Fitting a minibinder to malate dehydrogenase

This site on a Campylobacterales malate dehydrogenase mixes two kinds of chemistry. Nonpolar side chains, which favor burial, lie beside lysines and exposed backbone groups, which need water or a polar partner. A 75-residue helical minibinder has to accommodate both.

The target sequence is: MAKNKKKVINLSEQNITFVENERHIKIISFNPNTMEVEVSISETGEKTKKVTKLPFAHLSKDIKKLIKPN

The starting binder is: SVRSLLAKVKAGGLSRPYYMYIKEWAEVMIDDTIEKLAAAASGGSASPGEIAELREELRLLREIRRAVEERLRNM

A model of the two together, with the target as the first chain:
Amino acid sequence: MAKNKKKVINLSEQNITFVENERHIKIISFNPNTMEVEVSISETGEKTKKVTKLPFAHLSKDIKKLIKPN
Amino acid sequence: SVRSLLAKVKAGGLSRPYYMYIKEWAEVMIDDTIEKLAAAASGGSASPGEIAELREELRLLREIRRAVEERLRNM
Repeated sequence: MAKNKKKVINLSEQNITFVENERHIKIISFNPNTMEVEVSISETGEKTKKVTKLPFAHLSKDIKKLIKPN
Repeated sequence: SVRSLLAKVKAGGLSRPYYMYIKEWAEVMIDDTIEKLAAAASGGSASPGEIAELREELRLLREIRRAVEERLRNM
């Protein structure tokens, strides 16, 4: 039975967004157990958004500072 | 808060990946805070209270980095 219960941190209401490779990326959550952020990725004019996970370490320094450890 | 994070690091019991995350975050914040202090010194637009807050934040961030490095060394 897994005893690791670090909570996933919801970041959607903080509206942390950035543009990379002409895609608009919004950070949805951060999981400190896996060191991954869940993001939605959309392109201008696209109706669908792709949800995926990125390593925290791949984020720019400007974005990393907005995701404070708890 | 930065103070509560310091207390958490000093209490121990975090995983190695979580300590590495705290260290990486702290290093980014140290650089950011130093840049803000340098800009305040050159521009002269920051109030004494703002400067004092930045200096205290920098002190706490360095303390966090030191505490995390100690935890990582002893794992």

The binder meets the target mainly through its second helix, with help from its first. All structures here are computed, and each outcome is inferred from a model's rating of the interface rather than measured. Every round makes one substitution in the working design, the best so far, and is judged against it.

Y21W, in the second helix, is predicted to boost binding greatly. Tyr21 lies against target Phe30, Met35, Phe56 and Pro69 and hydrogen-bonds to the backbone of Ile67. Tryptophan keeps that bond and trades Met35 and Phe56 for target Ile9, Pro32, Ile67 and Lys68, while binder Tyr18 leaves Pro32. The larger ring probably covers this mostly nonpolar patch more fully. Trp21 joins the working design.

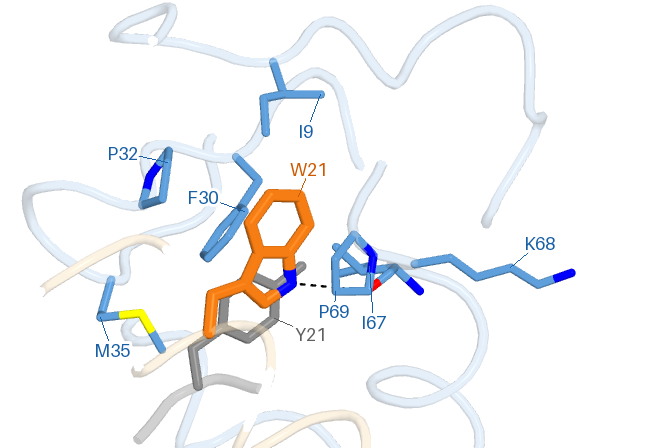
Y21W, with the old side chain gray, the new one orange, and target Ile9, Phe30, Pro32, Met35, Ile67, Lys68 and Pro69 blue. These views use one predicted model apiece and draw its polar contacts as dashes; only those that persist from model to model count as bonds in the text.

A67E leaves predicted binding about the same. Neither alanine nor glutamate makes a lasting contact with the target from this third-helix position, so the added charge has no evident partner. The binder keeps Ala67.

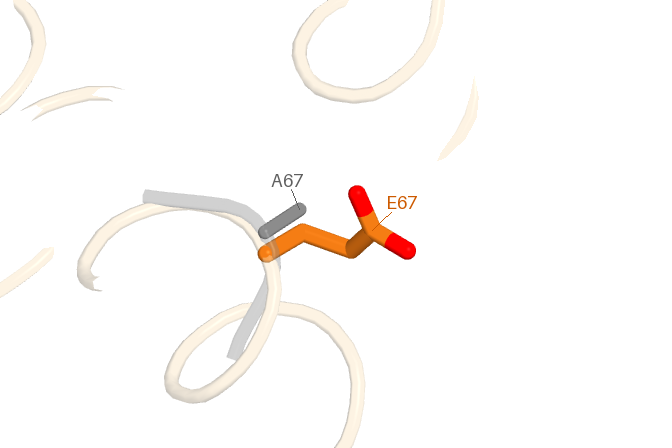
A67E, with no target residue near enough to show.

With V28W, the design scores far below the working design. Val28, in the second helix, rests against target Lys61, Lys64 and Lys65. The tryptophan variant cannot be placed reliably on the target, perhaps because the ring is too bulky to fit among these lysines. Valine stays.

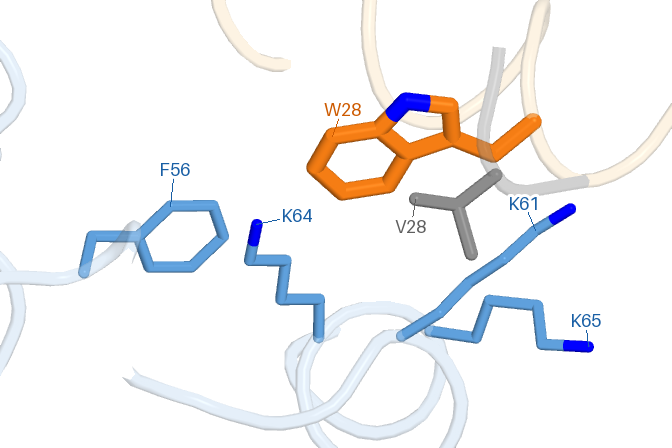
V28W beside target Phe56, Lys61, Lys64 and Lys65.

L5M, in the first helix, is expected to give a weaker binder. Methionine touches target Pro69 as leucine does, but binder Trp25 loses its packing and backbone hydrogen bond with target Lys65. The salt bridge to target Lys61 also passes from binder Asp31 to Glu35. Replacing a branched side chain with a flexible one may shift how the helices sit, and Leu5 is retained.

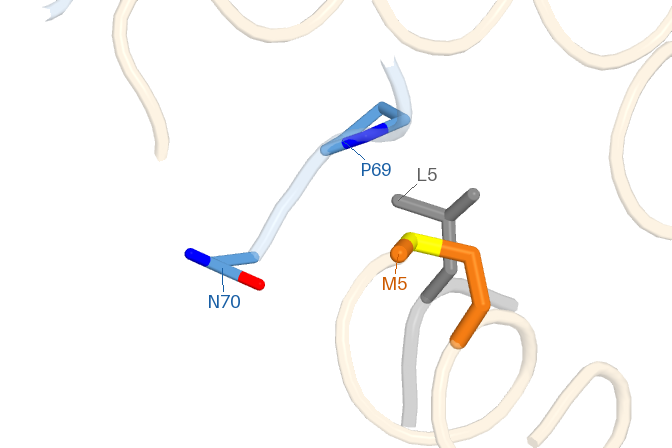
L5M near target Pro69 and Asn70.

P17Y is predicted to diminish binding. Pro17, early in the second helix, contacts target Asn33, and tyrosine reaches Pro32 as well. Binder Glu35 again replaces Asp31 as the partner of target Lys61. These contacts do not clearly explain the decline, and the substitution is dropped.

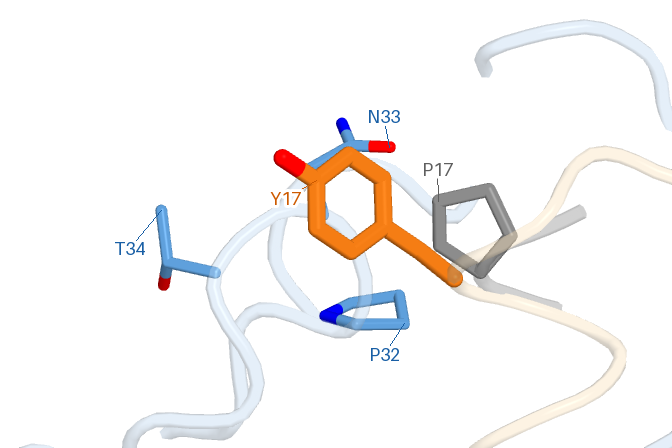
P17Y with target Pro32, Asn33 and Thr34.

The L5N variant scores far below the working design. Leu5 offers a nonpolar surface to the ring of target Pro69, whereas asparagine yields no dependable model of the complex. A polar amide is probably a poor partner for that ring, so leucine remains.

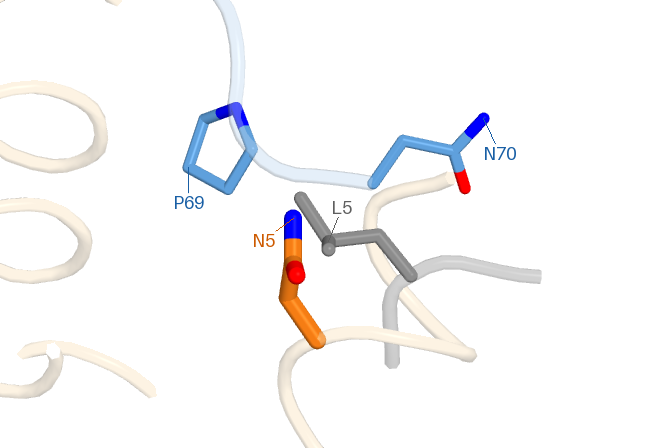
L5N alongside target Pro69 and Asn70.

K8T makes little difference to predicted binding. Lys8, in the first helix, touches target Asn70 and hydrogen-bonds to its backbone. Threonine does neither, and binder Asp32 stops packing against target Lys65. These contacts seem dispensable, but with nothing gained, Lys8 stays.

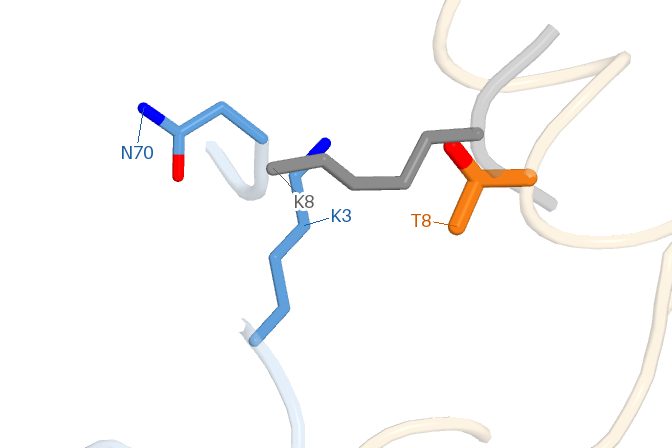
K8T with target Lys3 and Asn70.

L5A is expected to make a much weaker binder. Alanine loses leucine's contact with target Pro69, and binder Trp25 loses its hydrogen bond to the backbone of target Lys65. Nonpolar character alone appears insufficient here, since the side chain also has to reach. Leu5 is kept.

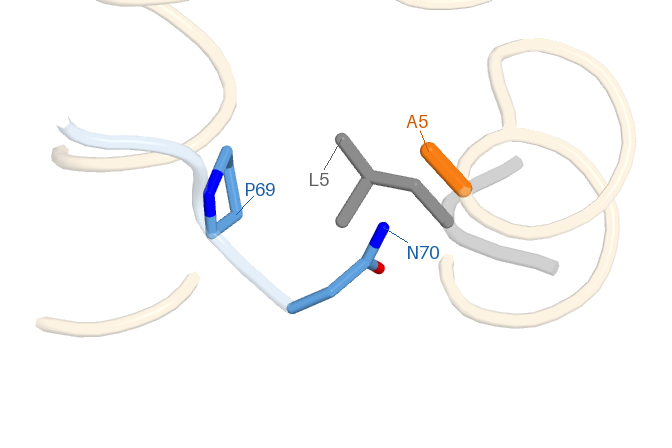
L5A near target Pro69 and Asn70.

D32H, in the second helix, scores below the working design. Asp32 lies against target Lys65 and forms a salt bridge with it, while histidine makes only a hydrogen bond. The cost could come from lost charge, lost packing or both, and this round cannot separate them. Aspartate remains.

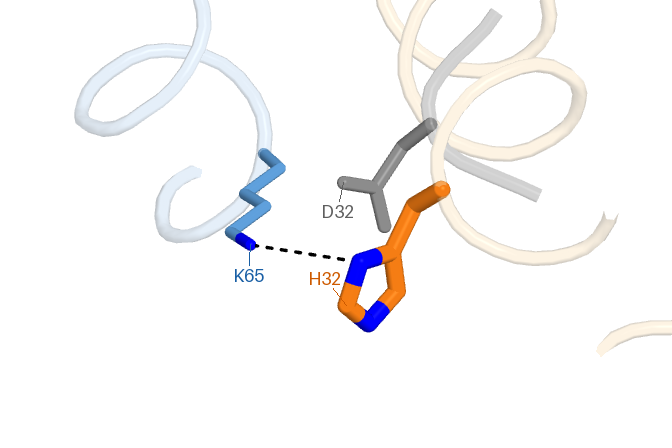
D32H beside target Lys65.

V28A is predicted to boost binding. Alanine still touches target Lys61, Lys64 and Lys65. Binder Asp31 gains packing against Lys61, although binder Lys8 loses its packing against target Asn70. A lone methyl group may let the helix settle more comfortably against the lysines, which would fit the poor result with tryptophan. Ala28 is carried forward.

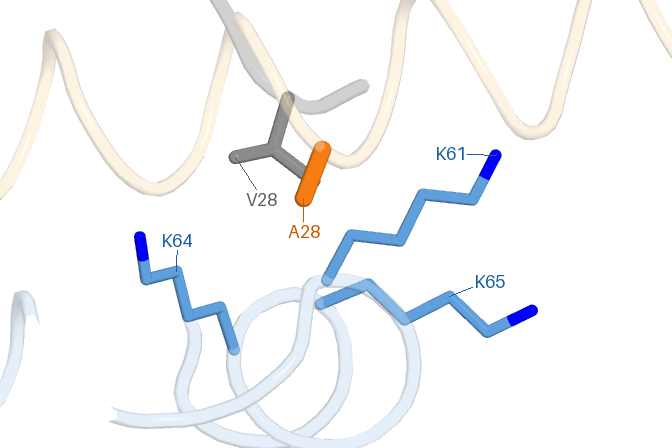
V28A among target Lys61, Lys64 and Lys65.

Y18E, in the second helix, scores about level with the working design. Tyr18 contacts target Lys6 and hydrogen-bonds to the backbone of Asn70. Glutamate exchanges that bond for a salt bridge to Lys6, while binder Lys8 now sits near the same positive charge. The gains and losses may cancel, and Tyr18 stays.

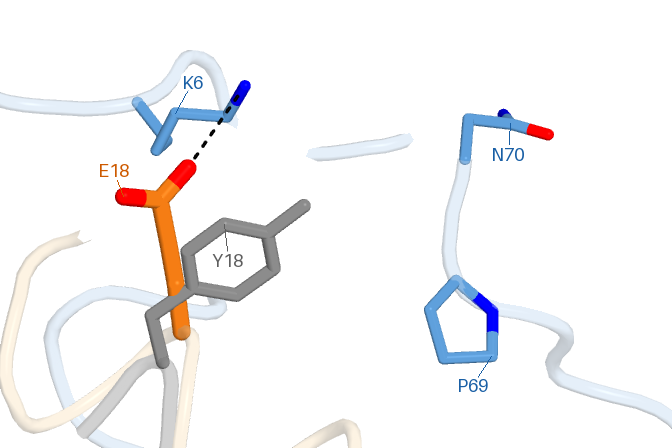
Y18E with target Lys6, Pro69 and Asn70.

After D32N, predicted binding is essentially unchanged. Asparagine replaces the salt bridge to target Lys65 with a hydrogen bond but, unlike histidine, preserves the packing. This suggests that a compact polar fit matters more here than a negative charge. The working design keeps Asp32.

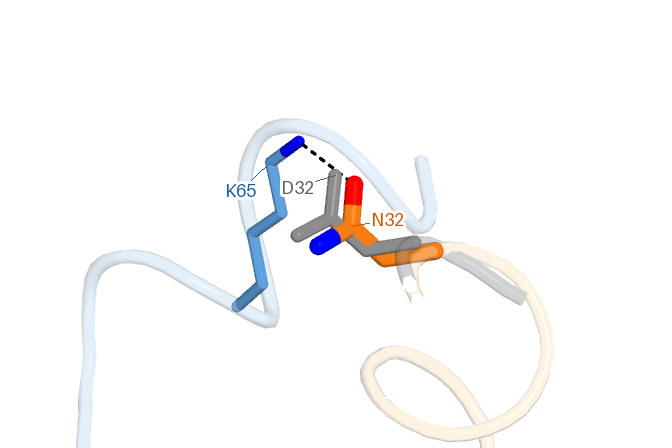
D32N next to target Lys65.

L14M is also predicted to be neutral. Leu14, in a binder loop, only grazes target Lys3, and methionine finds no consistent partner. A new hydrogen bond between binder Tyr18 and target Asn70 brings no evident benefit, so the substitution is set aside.

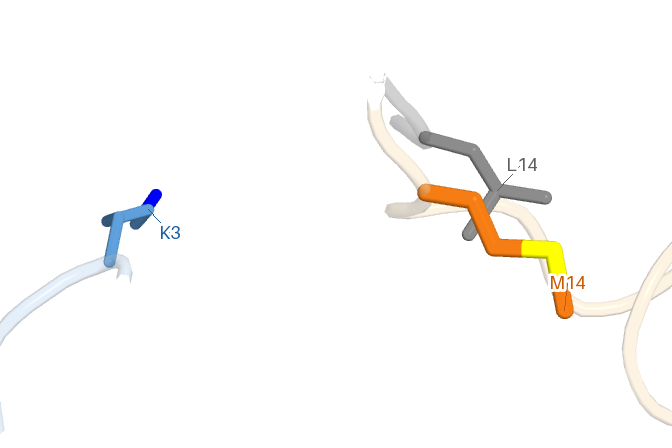
L14M near target Lys3.

The reversal W21Y is expected to weaken binding. In the working design, Trp21 now spans target Ile9, Phe30, Pro32, Met35, Phe56, Ile67, Lys68 and Pro69. Tyrosine keeps most of this, including the bond to Ile67, but swaps packing against Lys68 for a backbone hydrogen bond. Binder Lys8 and Tyr18 regain packing against target Asn70 and Pro32, respectively. Tryptophan's broader face probably still fills the patch better, and it stays.

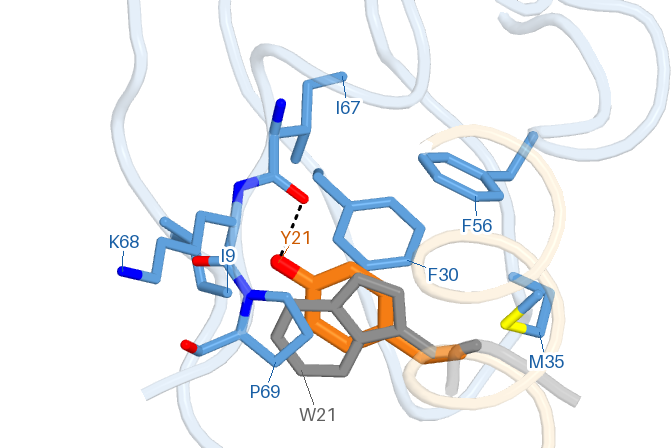
W21Y among target Ile9, Phe30, Met35, Phe56, Ile67, Lys68 and Pro69.

W21F is predicted to diminish binding sharply. Phenylalanine loses target Ile9, Pro32 and Met35, and its ring has no donor for the backbone of Ile67. Binder Lys8 and Tyr18 recover the same packing as with tyrosine. The steeper decline suggests that the hydrogen bond matters along with coverage. Trp21 is retained.

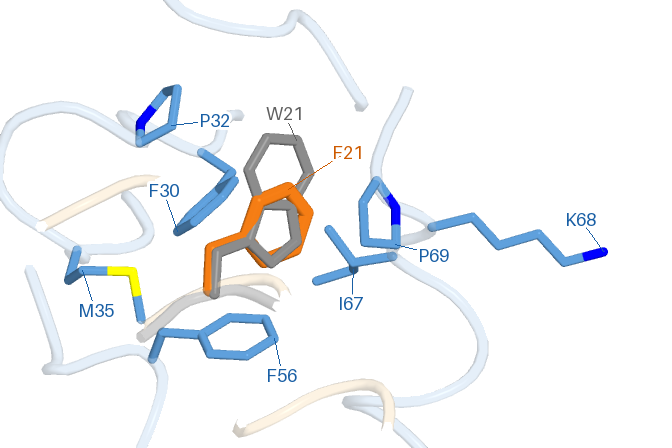
W21F among target Phe30, Pro32, Met35, Phe56, Ile67, Lys68 and Pro69.

P17N is expected to give a stronger binder. Where proline simply rests against target Asn33, asparagine hydrogen-bonds to that residue's backbone and touches target Met35. A small polar residue seems to suit this target loop better than either proline or the bulky tyrosine. Asn17 enters the working design.

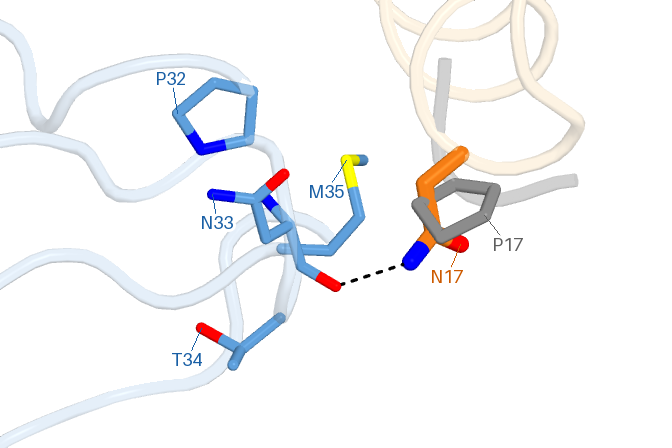
P17N with target Pro32, Asn33, Thr34 and Met35.

A28I scores below the working design. Ala28 at this stage touches target Lys61 and Lys65, and isoleucine adds Lys64. Binder Glu24 shifts its packing from target Phe56 to Lys64, and binder Lys8 gains packing against target Asn70, but binder Tyr18 and Asp31 lose theirs against target Lys6 and Lys61. The extra bulk probably displaces the helix, so alanine stays.

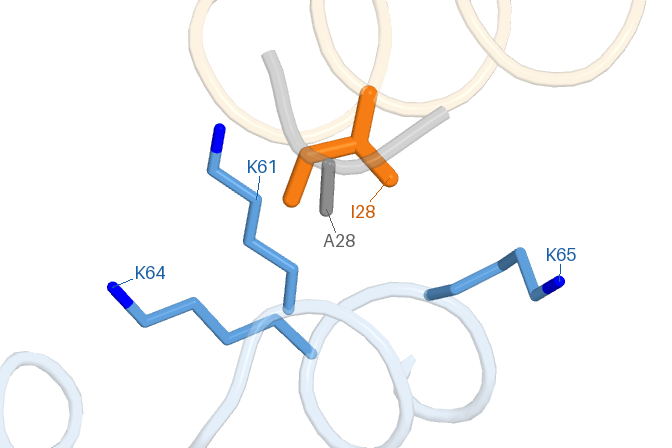
A28I among target Lys61, Lys64 and Lys65.

I22R is expected to produce a far weaker binder. Ile22, in the second helix, sits against target Pro69, and with arginine the model finds no convincing bound arrangement. A long, charged side chain plausibly disrupts this nonpolar contact, especially on a lysine-rich target. Ile22 is kept.

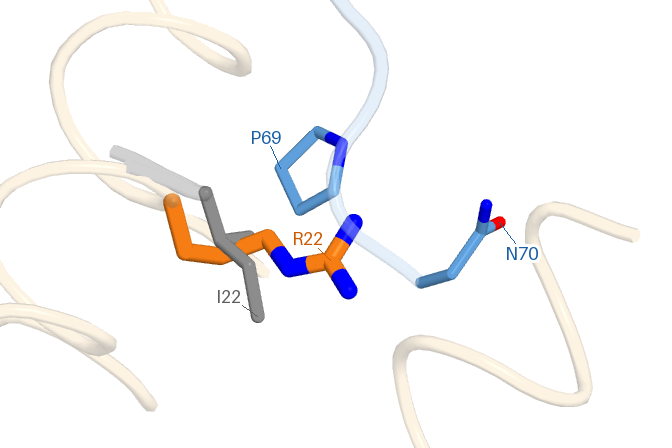
I22R beside target Pro69 and Asn70.

The best design overall carries P17N/Y21W/V28A. It scores far above the starting binder, and its interface is modelled with confidence.

Its sequence is: SVRSLLAKVKAGGLSRNYYMWIKEWAEAMIDDTIEKLAAAASGGSASPGEIAELREELRLLREIRRAVEERLRNM

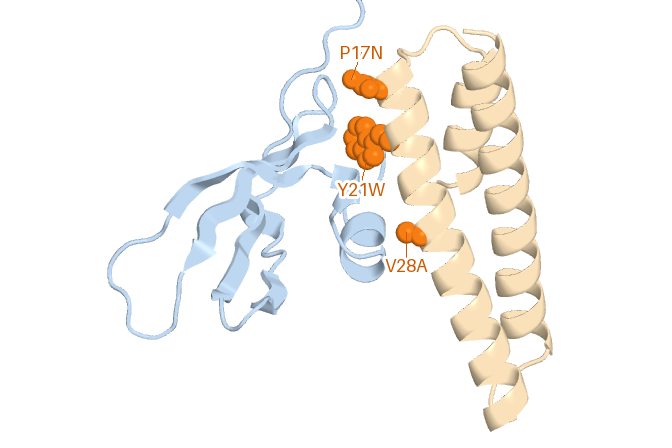
The final complex, with the target pale blue, the binder pale orange and the side chains of P17N/Y21W/V28A as orange spheres.

The predictions favor a binder anchored at position 21 by a large aromatic side chain that covers the patch around target Phe30 and donates a hydrogen bond to the backbone of Ile67. Tryptophan does this best, followed by tyrosine, with phenylalanine well behind. They also favor branched nonpolar side chains, binder Leu5 and Ile22, against target Pro69. Binder Trp25 shares that contact, though it is never varied.

Around this core, the models prefer a small alanine at binder position 28, facing the target's lysines, and a hydrogen-bonding asparagine at 17. Position 32 accepts aspartate or asparagine, and the substitutions tried at 8, 14, 18 and 67 matter little. The choices predicted to cost binding, and so to avoid, are bulk at 28, tyrosine at 17, histidine at 32, arginine at 22, smaller rings at 21, and a shorter, polar or more flexible replacement for Leu5.